Client: My target is L-rhamnose mutarotase from Lacipirellulaceae, possibly one domain of it: MGAHYGPTNPSPEEQVASGVRRFASFVELVPEQEQQYRKMHAEVWPQVVAACKRANMRNYCIWIQEIGDKKYVFRHFEYTGSDPEADFAAVAEDPTIKEQWWPLTDGCMRPVPGTPADEMWREADLAMHLP

The starting design is a 77-residue minibinder: RKFFDEPLSQDAFERIDEALMLLARRPPGVPGEAVVAEFLRQNADLSEAARERIRFLARRQLRRESGKGVDPSILNF

This is the structural model for those sequences.
Amino acid sequence: MGAHYGPTNPSPEEQVASGVRRFASFVELVPEQEQQYRKMHAEVWPQVVAACKRANMRNYCIWIQEIGDKKYVFRHFEYTGSDPEADFAAVAEDPTIKEQWWPLTDGCMRPVPGTPADEMWREADLAMHLP
Amino acid sequence: RKFFDEPLSQDAFERIDEALMLLARRPPGVPGEAVVAEFLRQNADLSEAARERIRFLARRQLRRESGKGVDPSILNF
Repeated sequence: MGAHYGPTNPSPEEQVASGVRRFASFVELVPEQEQQYRKMHAEVWPQVVAACKRANMRNYCIWIQEIGDKKYVFRHFEYTGSDPEADFAAVAEDPTIKEQWWPLTDGCMRPVPGTPADEMWREADLAMHLP
Repeated sequence: RKFFDEPLSQDAFERIDEALMLLARRPPGVPGEAVVAEFLRQNADLSEAARERIRFLARRQLRRESGKGVDPSILNF
């Protein structure tokens, strides 16, 4: 793998040691569902906001960009907890997210080519962070 | 994947959402695969593309519930 770590590109271990991990990923937006997706994110339900905050997520940003004839969703968030497996599992078990939010958002997305089997989001490598 | 490239009607997307809601709300002890199979049987007019999309999304929901492989890729906000 071609990762180059240095003073402005912390390794995964250095991110853990600093107490903040950064995740960036992208997915294709289903064209027929674009307006539903945008509407949901213009006013995210308070229960979904609360679940994300309890899971130690902050600075959660979503961008939508057209590239060629397709649109993509890009996202970034910071994770400040110490047990991401437990925190992300708790999000997955939140009744509002599990039974309402994700059923709607799952239908809005499709994986880009090259995404591993049965995964939705394509993860991006961190290449630089300037505090 | 070619099934994701096929356009679907709004009604088809509504039924995809419904299938996922039924799966997520199923009673304890009911196999998720059985819920999906019954939904597809009751919705026999769905195209193969819509059916494959339901199967893909259902596998992801069941993966979330297993507690294994919980990483940022499961977070479909």

Where does it sit?

Consultant: Its first helix lies along target E32, Q33 and the stretch from K98 to L104, and its third faces target D106 and D118 to M120. Its tail reaches into a largely hydrophobic pocket lined by target Y60, V91, I97, W101 and W102. All structures and binding outcomes here are computed, not measured.

Client: The first trial changes the binder by N76S. What does the asparagine do, and does it matter?

Consultant: N76 hydrogen-bonds to target D106 and W121, touches M109, and bonds through its backbone to W102 and T105. With serine, predicted binding is about the same. Only the W102 bond remains, so the contacts don't explain the tolerance. The start stays as the working design, the best so far, on which each trial builds.

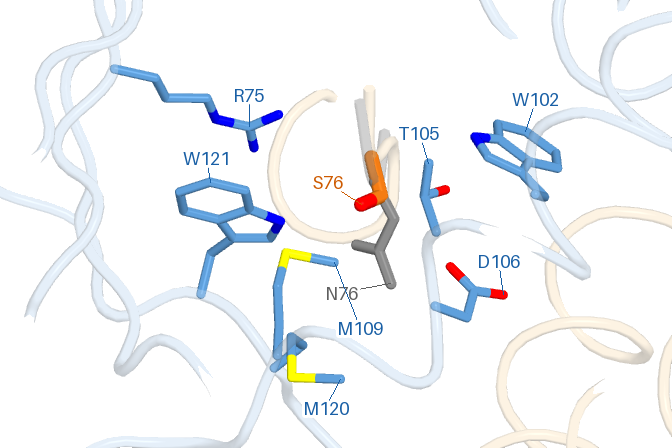
N76S near target W102, D106 and W121, with the old side chain gray, the new one orange and target residues blue. Throughout, dashed lines are the polar contacts of just the one model drawn; a bond that most other predictions lack is treated as absent in the text.

Client: What about L8V/F13H?

Consultant: The backbone of L8 bonds to target E32, while F13 rests against V30, E32 and Q33. The pair ranks worse. Histidine gains a hydrogen bond to E32 but leaves V30, and valine only grazes E32. Losing nonpolar cover on V30 may matter, though either change could be responsible.

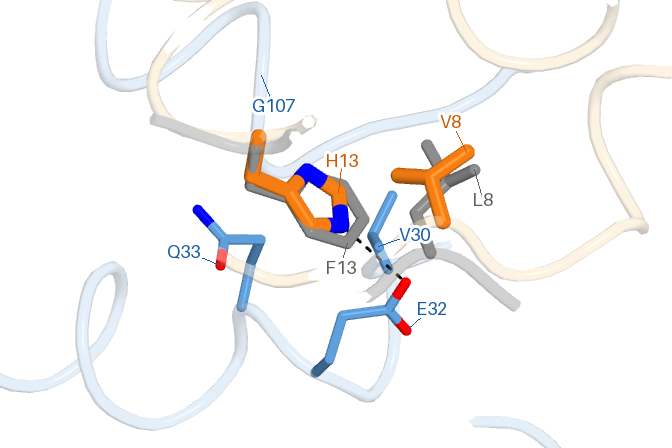
L8V/F13H beside target V30, E32 and Q33.

Client: And R60Q, in the third helix?

Consultant: R60 lies against target M120. Glutamine is predicted to boost binding, so R60Q enters the working design. It hydrogen-bonds to the backbone of target D118, suggesting that a shorter, neutral side chain fits this target loop better.

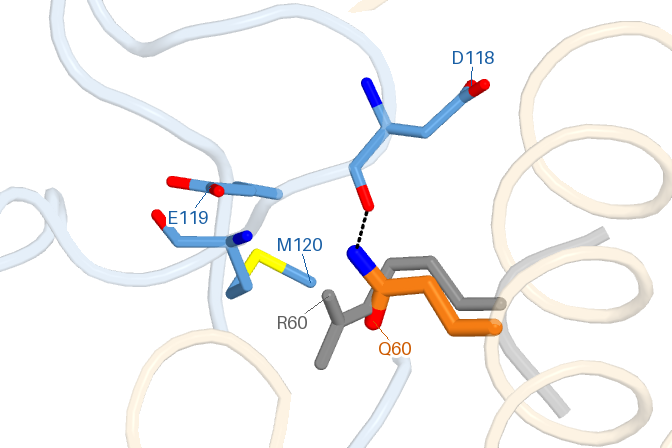
R60Q with target D118, E119 and M120.

Client: How does R53L/V70T fare?

Consultant: R53 sits near the like-charged target R110, and V70, in the tail, touches target F88 and A89. Predicted binding is far weaker. Leucine finds no lasting partner, and threonine only skims target E85 and F88. Any relief of repulsion seems outweighed, perhaps by putting a hydroxyl against a nonpolar patch, but the changes aren't separated.

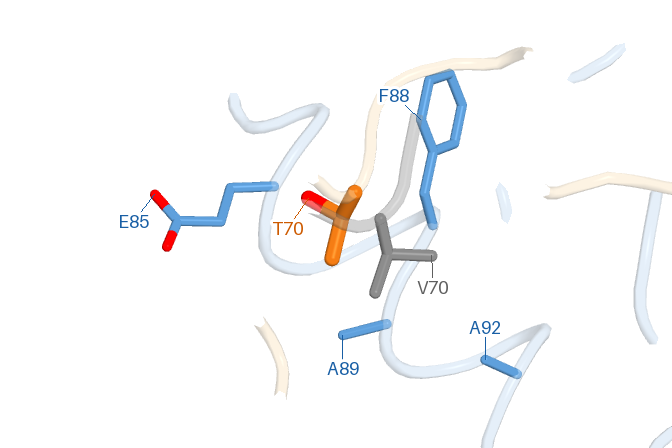
V70T near target E85, F88 and A89.

Client: What happens with L57F?

Consultant: L57, in the third helix, contacts target D106. The design ranks about level, and the change isn't kept. The ring also reaches target G107 and M120, but neighboring binder F56 loses target P111 and M120, so it probably just trades one contact for another.

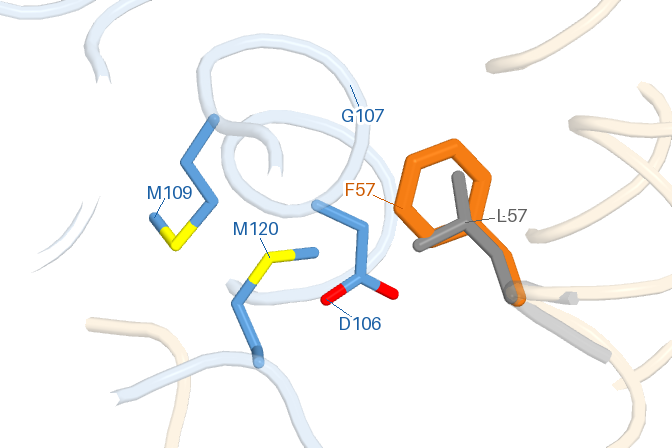
L57F with target D106, G107 and M120.

Client: And M21L/F77L?

Consultant: M21, in the first helix, covers target P103 and L104. Binder F77 fills the pocket, against target V48, C52, Y60, V91, I97, W101 and W102. Computed binding goes down. L21 lets go of L104, while L77 picks up target M57 but no longer presses against V48 or W101. The leucines may lack the necessary reach, though their shares of the loss are unknown.

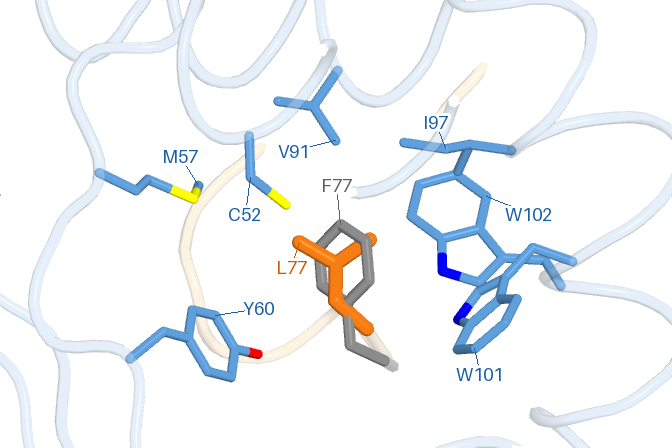
F77L among target C52, M57, Y60, W101 and W102.

Client: What does F4D do, near the binder's N-terminus?

Consultant: F4 lies over target R110 and P111, with a backbone hydrogen bond to R110. The aspartate version is expected to be a weaker binder. The bond survives but the packing goes, and no salt bridge appears. This spot apparently values a broad nonpolar surface above an opposite charge.

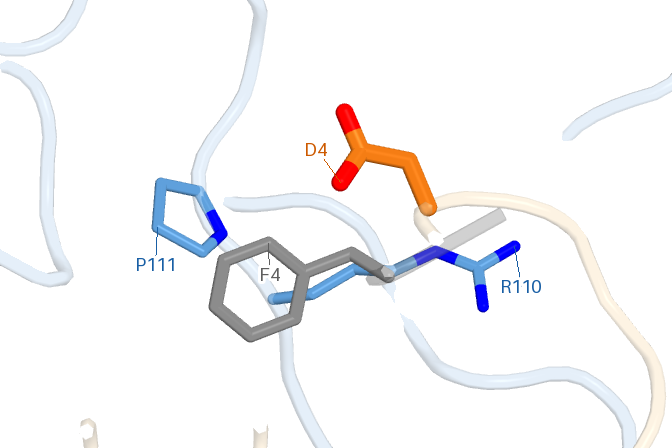
F4D beside target R110 and P111.

Client: What about F4V/L57F?

Consultant: Again, F4 covers target R110 and P111, and L57 meets target D106. This ranks worse. V4 hardly reaches R110, although binder F3 moves onto that patch, and F57 adds target G107 and M120 as before. Since L57F alone makes little difference, losing the F4 ring is the likelier cause.

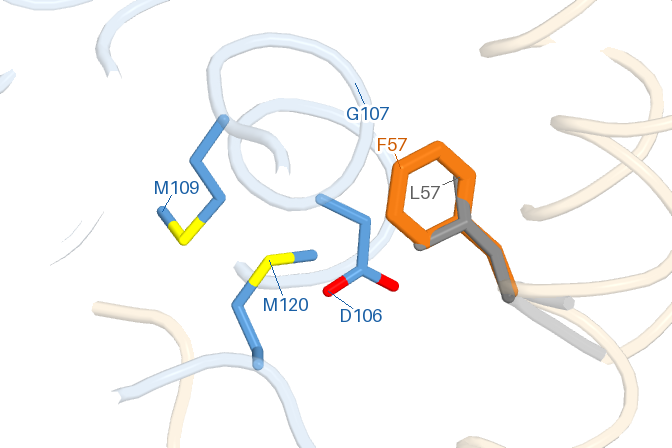
L57F near target D106, G107, M109 and M120.

Client: And L8Y/F77K?

Consultant: L8 has its backbone bond to target E32, and binder F77 occupies the pocket. Computed binding goes down sharply. Tyrosine only brushes E32. Lysine still makes backbone bonds, but of the ring's packing partners it retains just target Y60. Placing a charge in a hydrophobic cavity is probably costly, though L8Y may contribute.

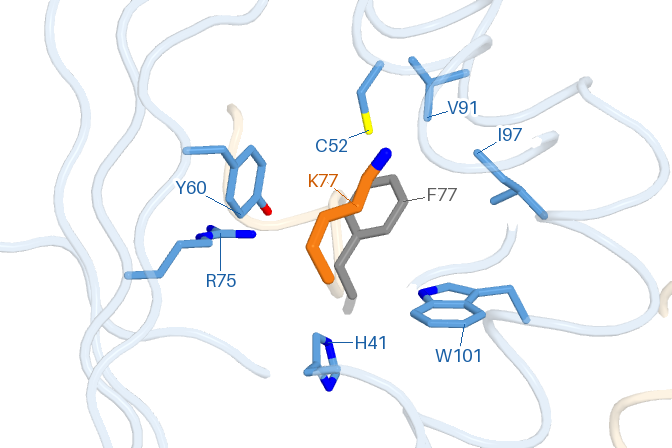
F77K among target H41, Y60, V91 and W101.

Client: How does D5P/S73A turn out?

Consultant: D5 is only marginally in contact with target K70 and R110. S73 touches target E119 and pairs backbone to backbone with M120 and W121. The changes are predicted to diminish binding. Alanine preserves the serine's contacts, proline has no steady partner, and binder F4 loses its bond to R110. Proline may constrain that loop, but a role for the missing serine hydroxyl can't be excluded.

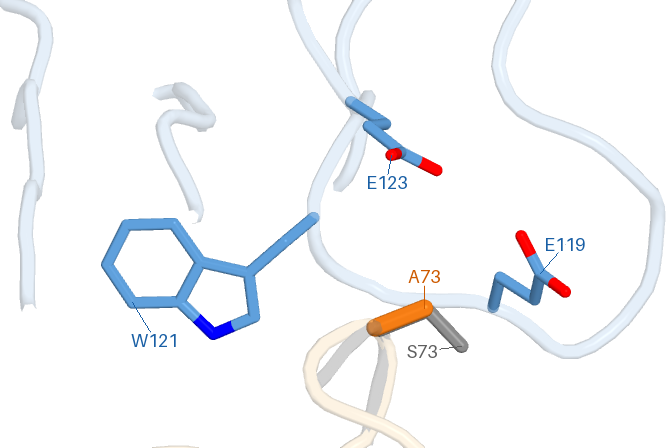
S73A with target E119, W121 and E123.

Client: What about D17E/D71S?

Consultant: D17, in the first helix, touches target L104, and D71, in the tail, sits near the similarly negative target E119. Predicted binding is stronger, and both changes join the working design. E17 keeps L104 and adds a hydrogen bond to target Q36. S71 lightly touches target F88, and binder S73 gains a backbone bond to target E123. Longer reach, reduced repulsion or both could explain it.

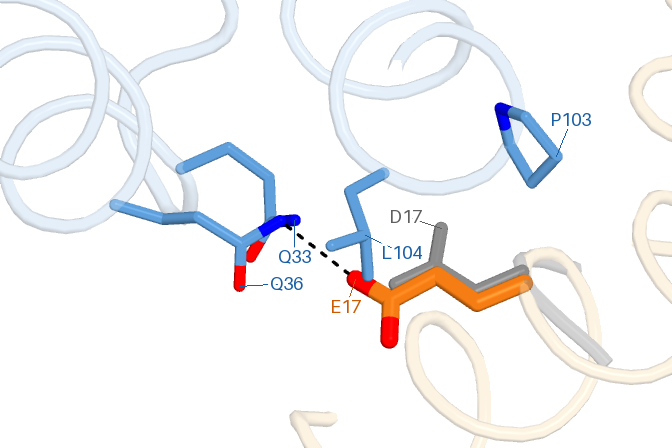
D17E near target Q33, Q36 and L104.

Client: And A24M?

Consultant: A24, in the first helix, nestles against target K98 and E99. Methionine ranks worse. It keeps K98 but exchanges E99 for P103, which suggests that a long side chain can't settle where the methyl group does.

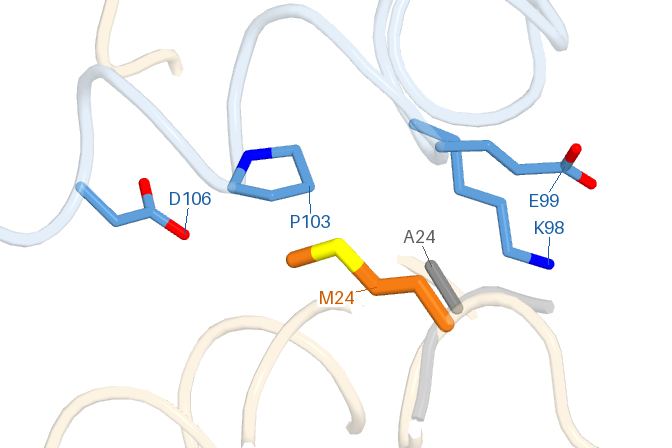
A24M beside target K98, E99 and P103.

Client: How about A24E, replacing that same alanine against target K98 and E99?

Consultant: It is expected to be a much weaker binder. Glutamate forms a salt bridge with K98 but also lies near the negative E99, and binder E65 loses its own bridge to K98. The new pairing seems to displace an existing one while adding repulsion. Both trials here suggest keeping the position small.

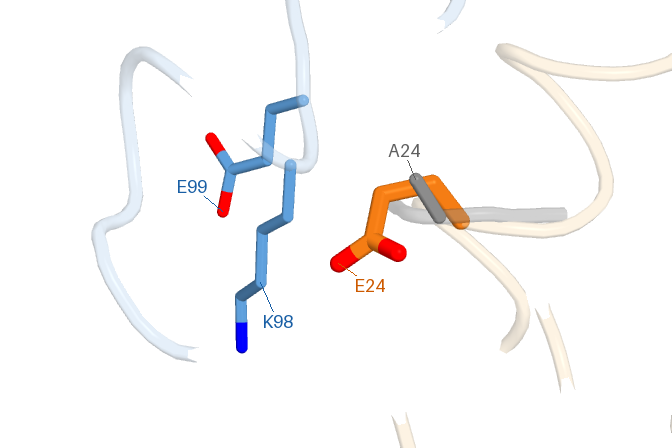
A24E with target K98 and E99.

Client: What happens with F13K/P72R?

Consultant: F13 covers target V30, E32 and Q33. P72 sits among the target's aromatic F23, F77 and F88, with a backbone bond to target R75. Computed binding goes down. Lysine hydrogen-bonds to target Q33, Q36 and the L104 backbone but leaves V30 and E32. Arginine bridges to target E123 and keeps F23, giving up the proline's other partners. The new polar links apparently don't repay what is lost, at one site or both.

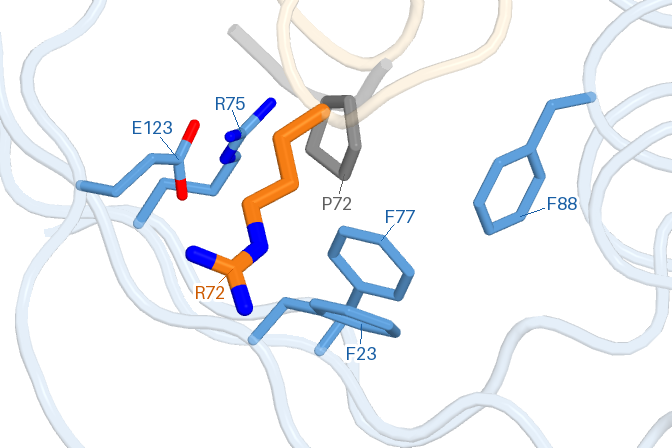
P72R among target F23, F77, F88 and E123.

Client: And P72Q alone, taking the proline from those same rings and target R75?

Consultant: Predicted binding is essentially unchanged, so proline stays. Glutamine retains target F23, F77 and the backbone bond to R75, and adds hydrogen bonds to target S25, R75 and E123. These may offset losing F88 and the bond from binder S73 to E123. Proline evidently isn't essential, though that doesn't clear P72R.

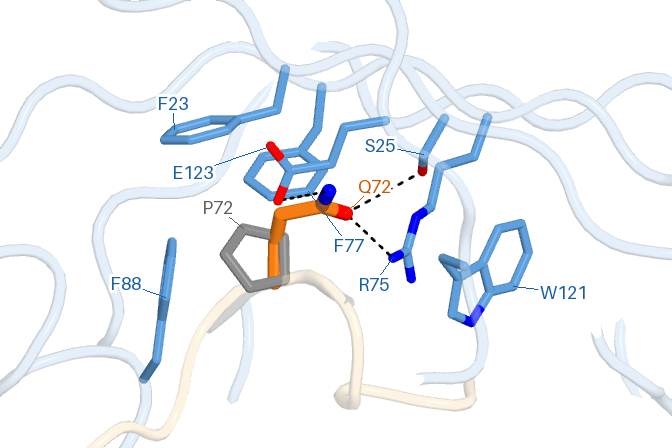
P72Q with target F23, S25, R75 and E123.

Client: What does V70L/L75M do?

Consultant: V70 now touches target F88, while L75 lies against target F88 and W102 and bonds through its backbone to target R75. The pair ranks about the same and isn't carried forward. Those contacts persist, with L70 adding target A89 and M75 adding target M57. Similar hydrophobic side chains seem to serve equally well here.

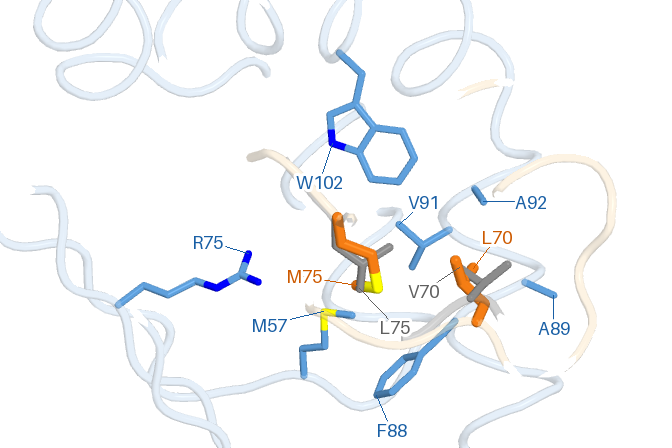
V70L/L75M near target M57, F88, A89 and W102.

Client: And M21A/R25H?

Consultant: M21 spans target P103 and L104, and R25 leans on target E99 and hydrogen-bonds to its backbone. Predicted binding is weaker. Alanine scarcely reaches P103, and histidine touches E99 without the bond. Either shortened side chain could loosen this end of the first helix.

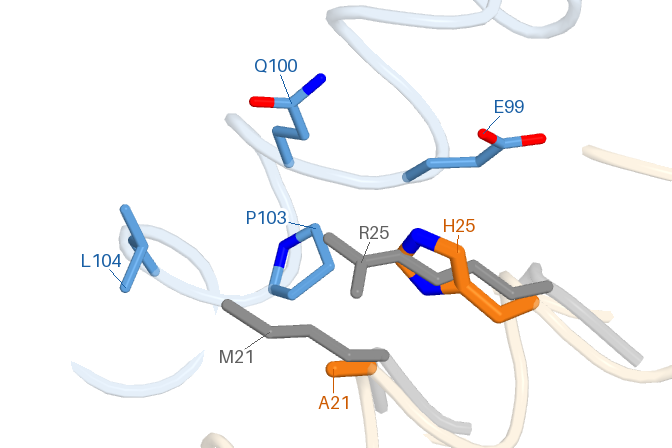
M21A/R25H beside target E99, P103 and L104.

Client: What about L8S/R25M?

Consultant: L8 bonds through its backbone to target E32, and R25 to the backbone of target E99. This ranks worse. Serine has no stable contact, and methionine stays against E99 but can't donate a side-chain hydrogen bond. Binder F4 also comes off target R110 and P111. A shifted N-terminal loop and the missing bonds are all plausible causes.

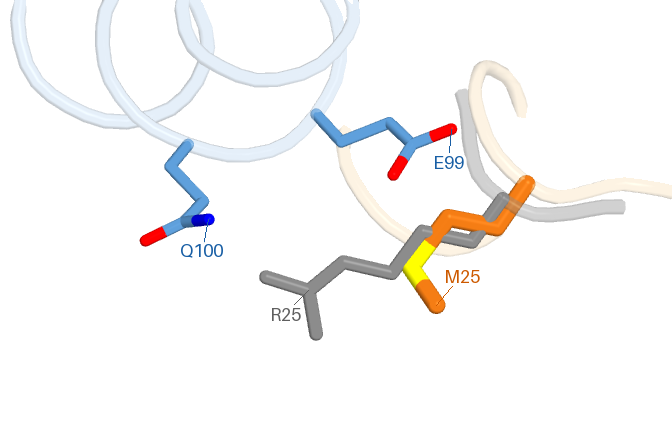
R25M with target E99 and Q100.

Client: Which design comes out best overall?

Consultant: The one carrying D17E/R60Q/D71S, which ranks far better than the start and has a confidently predicted interface: RKFFDEPLSQDAFERIEEALMLLARRPPGVPGEAVVAEFLRQNADLSEAARERIRFLARQQLRRESGKGVSPSILNF

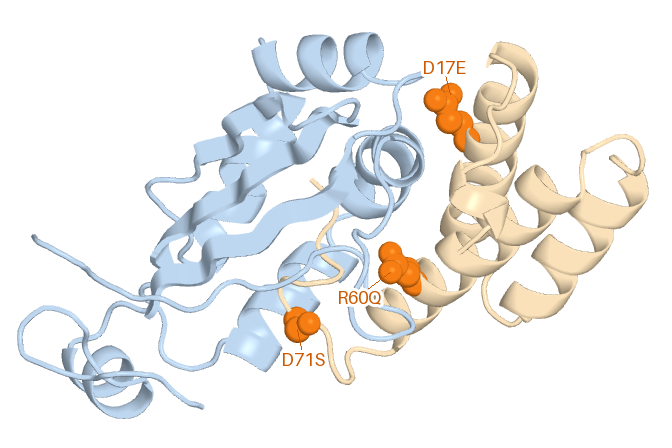
The whole final complex, with the target pale blue, the binder pale orange and the D17E/R60Q/D71S side chains as orange spheres.

Client: So what does this target want from a binder?

Consultant: The predictions favor aromatic anchors: binder F77 in the pocket around target Y60 and W101, F4 on target R110 and P111, and probably F13 by target V30. Only F4 is changed in isolation. Along the first helix they favor a long nonpolar side chain at binder 21, a small one at 24, and hydrogen bonds from E17 to target Q36 and from R25 to target E99. Facing the target's acidic D118 and E119, they favor neutral Q60 and, on evidence shared with E17, neutral S71.

The tail's backbone pairing with target M120 and W121 looks worth preserving, as do hydrophobic residues at binder 70 and 75, while L57F, P72Q and N76S are each tolerated. The predictions argue against charge in the pocket, bulk or acid at binder 24, and giving up nonpolar packing merely to gain a hydrogen bond or salt bridge.